Designing a minibinder against a DUF1617 family protein

The target was a DUF1617 family protein, or possibly one domain of it.

Target sequence: MRMKNEEVQHFANFLMTFELKGRESRMRTRFVKLLAERIELVGEEHKELLRQFARFNENGEPIVVEIQGQKAYDVPDRAAFNKEYFLLLNEDFVIEENEERKEMLLFIKDVILNCDKTFKGREALEYDRWCDIIEEIKYE

Starting binder sequence: SPDLYLFVRTFTVTSPSGKEYTFDFQYFSDDDFDPDDDADLLDKGLFVFDGDASDEALEAFLLLIERLLR

All structures and effects described here came from computation, not from experiment.

The first mutant, Val8→Glu, was predicted to weaken binding relative to the starting design, the initial reference. In the binder's first strand, Val8 had formed a backbone hydrogen bond with target Lys71 and packed against Lys71 and Tyr73. The mutant could not be placed reliably on the target, so the cause remained uncertain.

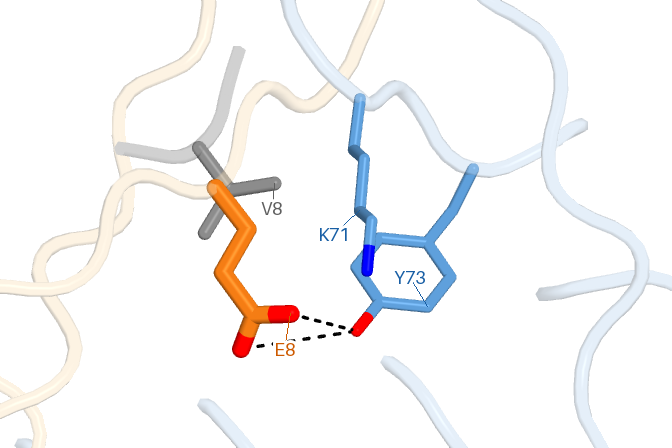
Val8→Glu beside target Lys71 and Tyr73, with the old side chain gray, the new one orange and target residues blue. In every panel, a dashed line is a polar contact in that particular model; the text goes by what most predictions agree on, which may be fewer bonds.

Phe28→Lys was predicted to weaken binding. This binder loop residue had rested against target Phe81, Asn82, Tyr85 and Phe86. No dependable pose emerged, but a flexible, charged lysine was plausibly a poor substitute for a ring on so aromatic a patch.

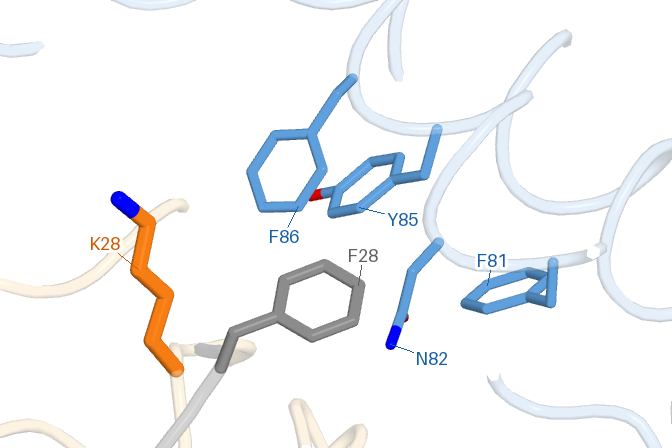
Phe28→Lys with target Phe81, Asn82, Tyr85 and Phe86.

With Ser1→Val, predicted binding was essentially unchanged. The binder's first residue traded a backbone hydrogen bond to target Asn82 for packing against Asn82, Lys83 and Phe86. Binder Phe28 meanwhile lost touch with target Phe81 and Asn82, so gains and losses may have cancelled. The change was not kept.

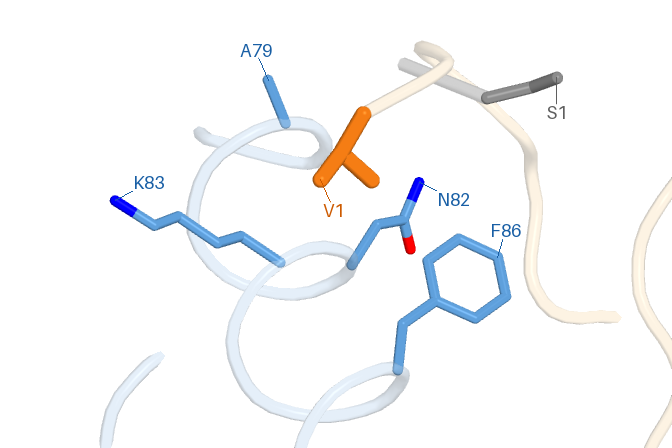
Ser1→Val near target Ala79, Asn82, Lys83 and Phe86, with the old binder laid onto the new pose.

Pro2→Tyr/Asp3→Glu/Glu59→Tyr made no appreciable difference to predicted binding and was set aside. In the binder's opening loop, Tyr2 kept proline's contact with target Ala79, added a backbone hydrogen bond to it and reached Lys83. Glu3 formed a salt bridge with target Arg78, which aspartate had only grazed. Position 59, in the second helix, had no consistent contact either way. Extra contacts did not guarantee a better design.

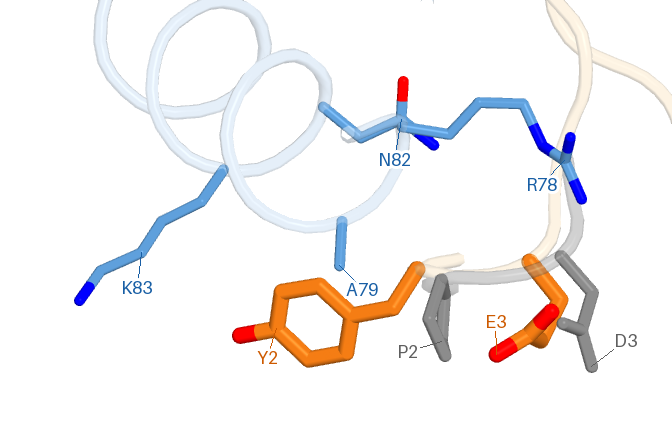
Pro2→Tyr and Asp3→Glu with target Arg78, Ala79, Asn82 and Lys83.

For Leu6→Phe/Asp43→Thr/Leu62→Val, the prediction was weaker binding. Binder Leu6, in the first strand, had paired with the backbone of target Tyr73 and packed against Tyr73 and Phe81. In the binder's helices, Asp43 had formed a salt bridge with target Arg122, and Leu62 had touched target Met16. Crowding, lost charge pairing or shorter reach could each have contributed, but the pose was too uncertain to tell.

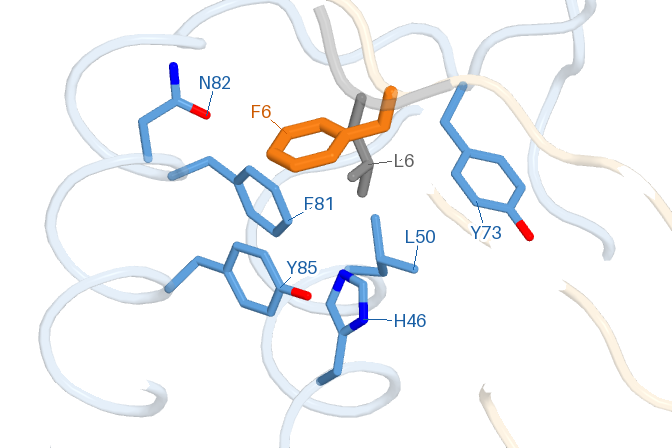
Leu6→Phe among target His46, Leu50, Tyr73, Phe81, Asn82 and Tyr85.

Phe7→Val/Phe28→Met/Ala53→Arg was predicted to weaken binding, and gave no trustworthy pose. It removed two binder rings: Phe7, which had lain against target Ile67, Gln70 and Ala72, and Phe28 on the aromatic patch. It also placed a long, charged side chain at loop position 53, whose backbone had bonded to target Glu40. No single change could be blamed.

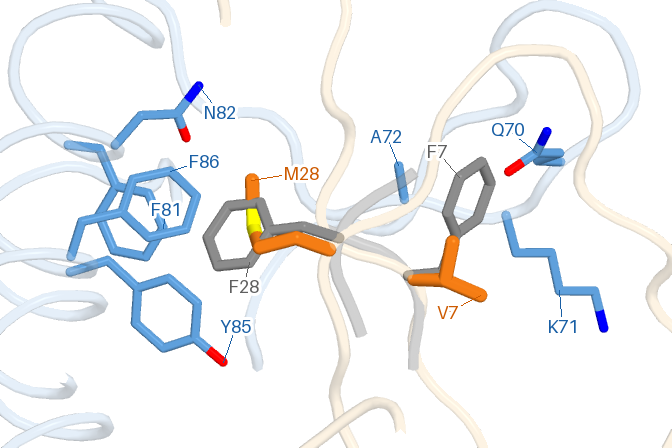
Phe7→Val and Phe28→Met with target Gln70, Lys71, Ala72, Phe81, Tyr85 and neighbors.

Phe7→Trp was predicted to weaken binding. Although it kept an aromatic ring in the binder's first strand, the complex could not be modelled with confidence. The surface formed by target Ile67, Gln70 and Ala72 may have suited phenylalanine's size and shape better than the bulkier indole.

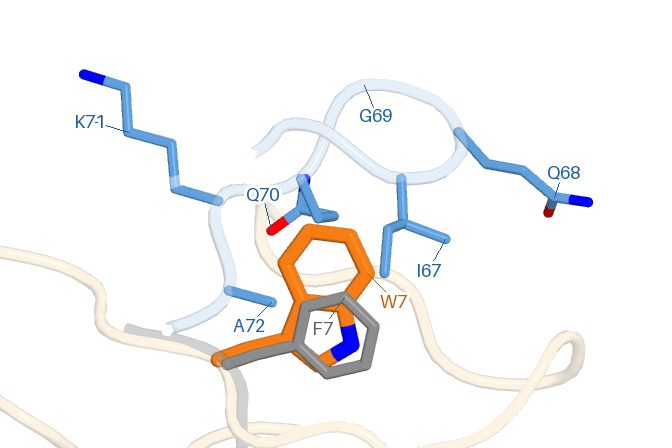
Phe7→Trp beside target Ile67 through Ala72, with the mutant laid onto the earlier pose.

Asp3→Ser was predicted to strengthen binding greatly, and became the reference. Where aspartate had only brushed target Arg78, serine formed a hydrogen bond with target Asp74. Binder Leu4 gained a backbone bond with target Val75, extending the strand pairing, and binder Tyr5 reached target Val65, although a few packing contacts were lost. Replacing a negative charge near Asp74 with a small hydroxyl probably let the strand settle against the target.

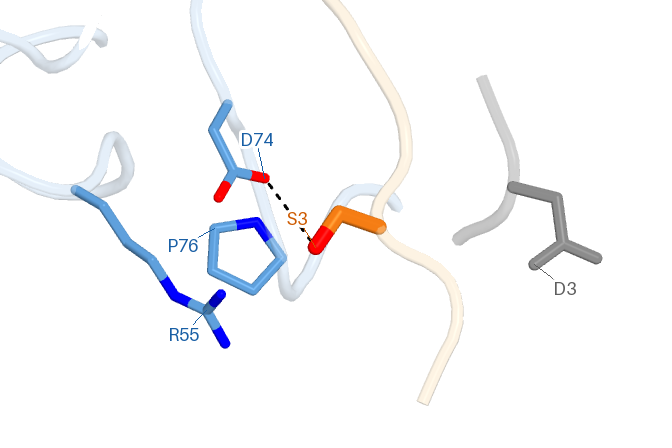
Asp3→Ser near target Arg55, Asp74 and Pro76, with the old binder laid onto the new pose.

Pro2→Asp/Leu6→Ile/Leu62→Ile was predicted to strengthen binding, and all three changes were carried forward. Binder Ile6 kept the backbone bond to target Tyr73, while its packing moved from Leu50 and Tyr73 to Val75 and Phe81. Asp2 only skimmed the target, and Ile62 touched target Met16 and Val32 as leucine had. Isoleucine's branched shape favors strands, making position 6 a plausible contributor, but it was not tested alone.

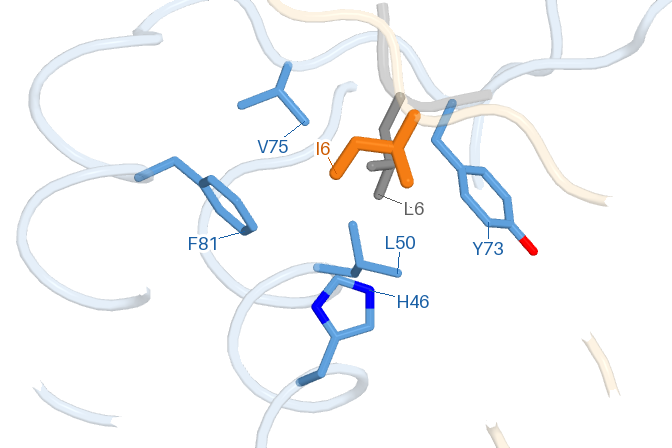
Leu6→Ile among target His46, Leu50, Tyr73, Val75 and Phe81.

A large weakening of binding was predicted for Leu4→Tyr/Val8→Asp/Ala53→Arg. Binder Leu4 and Val8 had held the two ends of the paired strand, packing on target Arg78 and Phe81 at one end and Tyr73 at the other, while Ala53 had touched target Glu40. No credible pose was found. Tyrosine may have been too large and aspartate a poor strand former, but their effects could not be separated from the arginine's.

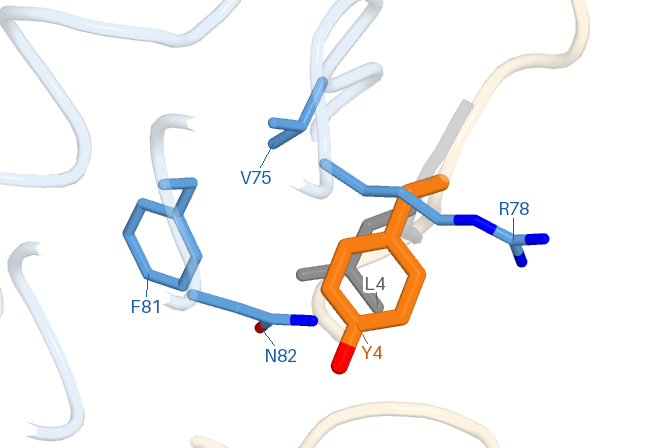
Leu4→Tyr with target Val75, Arg78, Phe81 and Asn82.

Phe49→Ile was predicted to weaken binding. Both side chains, in the binder's third strand, packed against target Glu40, so the contacts did not explain the loss. The flat ring may have covered that surface better or supported the binder's own fold.

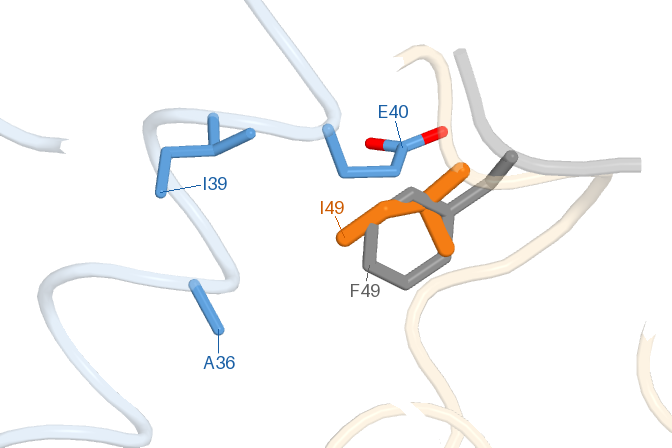
Phe49→Ile beside target Ala36, Ile39 and Glu40.

Weaker binding was predicted for Ser3→Met/Phe28→Gln/Asp43→Glu. Binder Met3 packed on target Asp74, Val75 and Pro76 but gave up serine's hydrogen bond to Asp74. Gln28 bonded to target Asn82 and still touched Tyr85, but lost the ring's contacts with His46 and Phe81. Glu43 behaved as aspartate had, so the first two changes were the likelier causes.

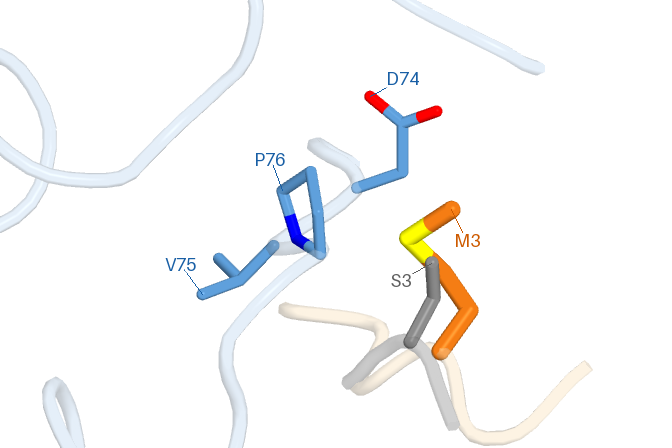
Ser3→Met with target Asp74, Val75 and Pro76.

Ser3→Val/Asp30→Trp/Ile62→Tyr was predicted to weaken binding sharply, and the binder shifted on the target. Val3 lost the bond to target Asp74 and lay against Ile67 and Ala72 instead. In a binder loop, Trp30 replaced a salt bridge to target Arg78 with packing on Val75, Arg78, Phe81 and Asn82. Tyr62 kept target Met16 but lost Val32. Binder Leu4 now paired with target Tyr73 rather than Val75, suggesting that a two-residue slip of the strand outweighed the new packing.

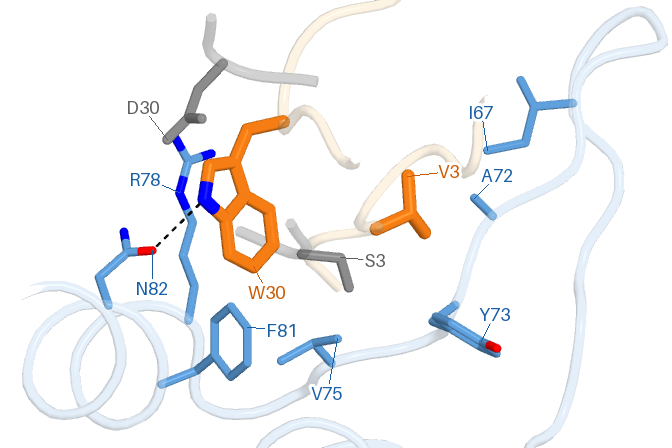
Ser3→Val and Asp30→Trp with target Ile67, Ala72, Val75, Arg78, Phe81 and neighbors.

Leu4→Asp/Leu42→Phe/Leu46→Gln was predicted to weaken binding severely, leaving no reliable pose. The three binder leucines had packed against target Arg78 and Phe81, Asn13, and His46, respectively. Making positions 4 and 46 polar probably sacrificed nonpolar packing, though the larger ring at 42 could also have interfered.

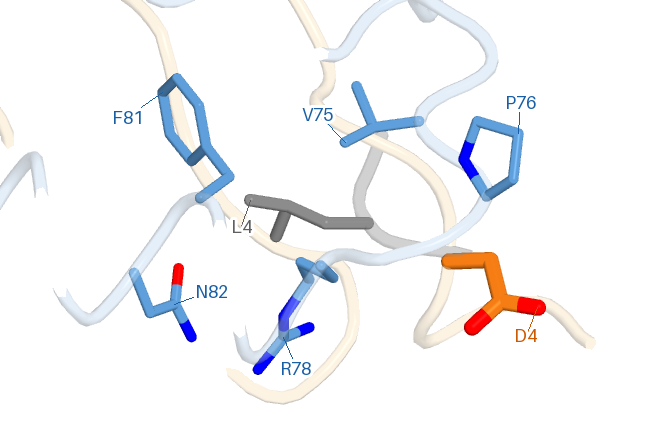
Leu4→Asp with target Val75, Pro76, Arg78, Phe81 and Asn82.

Phe25→Ala/Gln26→Phe/Val48→Ser was predicted to strengthen binding, and became the reference. In the binder's second strand, Phe26 exchanged glutamine's hydrogen bond to target His46 for packing against His46, Lys47, Leu50 and Tyr73. Ser48 kept valine's contact with target Lys47 and added Gly43, while position 25 had no lasting contact before or after. Filling a largely nonpolar site with a ring was an attractive explanation, although the three changes were only tested together.

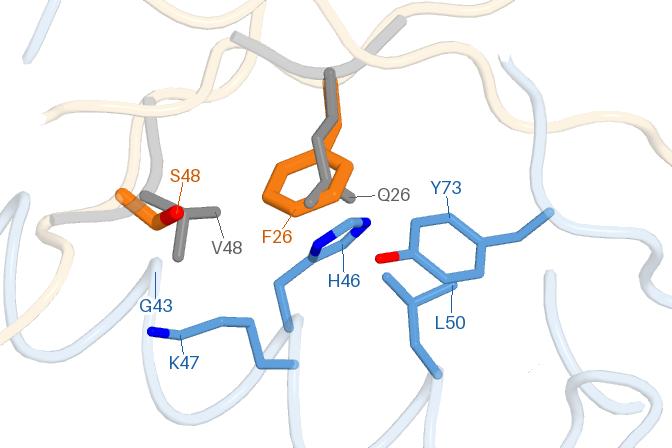
Gln26→Phe and Val48→Ser with target Gly43, His46, Lys47, Leu50 and Tyr73.

Val8→Glu/Asp43→Glu/Ile65→Leu left predicted binding about the same and was not kept. Binder Glu8 lost the contacts with target Lys71 but packed on and hydrogen bonded to Tyr73. Glu43 retained the salt bridge to target Arg122 and was no longer close to the like-charged Glu126, while Leu65 touched target Met16 as isoleucine had. Glutamate at position 8, unfavorable in the starting design, was thus tolerated here, perhaps because of the improved interface or the accompanying changes.

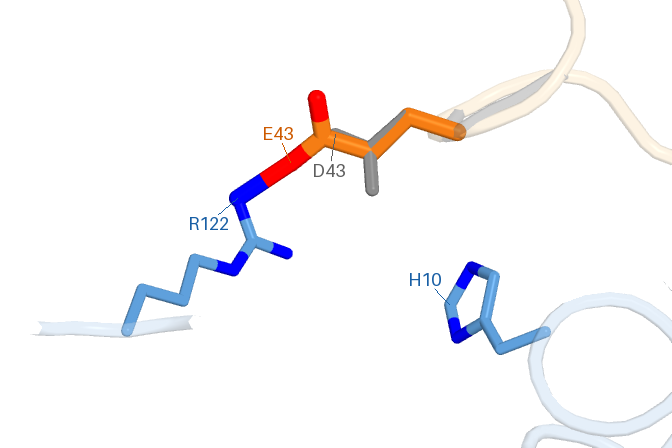
Asp43→Glu with target His10 and Arg122.

The best design overall carried Pro2→Asp/Asp3→Ser/Leu6→Ile/Phe25→Ala/Gln26→Phe/Val48→Ser/Leu62→Ile. It had a confidently modelled interface and was predicted to bind far more strongly than the starting design.

Final binder sequence: SDSLYIFVRTFTVTSPSGKEYTFDAFYFSDDDFDPDDDADLLDKGLFSFDGDASDEALEAFILLIERLLR

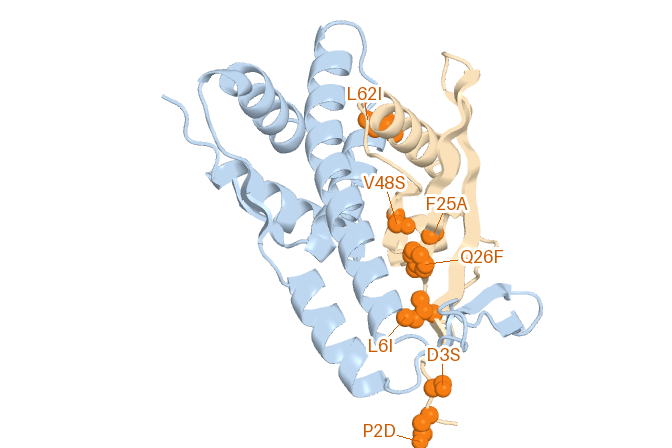
The final complex, with the target pale blue, the binder pale orange and side chains that differ from the start shown as orange spheres.

The predictions favored a binder whose first strand paired, through positions 4, 6 and 8, with target Val75, Tyr73 and Lys71. The clearest gain came from a small hydrogen-bonding serine at binder position 3, facing target Asp74. Along that strand, the preferred designs had leucine at 4, isoleucine at 6, phenylalanine at 7 and valine at 8, the last being replaceable in some settings.

Beyond the strand, they favored phenylalanine at binder position 26 against target His46, Leu50 and Tyr73, at 28 against Phe81 and Tyr85, and at 49 against Glu40. They also retained an acidic residue at binder position 43 for target Arg122, and aliphatic residues at 62 and 65 for target Met16. The single changes to avoid were tryptophan at 7, lysine at 28 and isoleucine at 49. On weaker evidence from combined changes, the predictions also disfavored nonpolar residues at 3, tyrosine or aspartate at 4, and added bulk that accompanied a slip in strand pairing.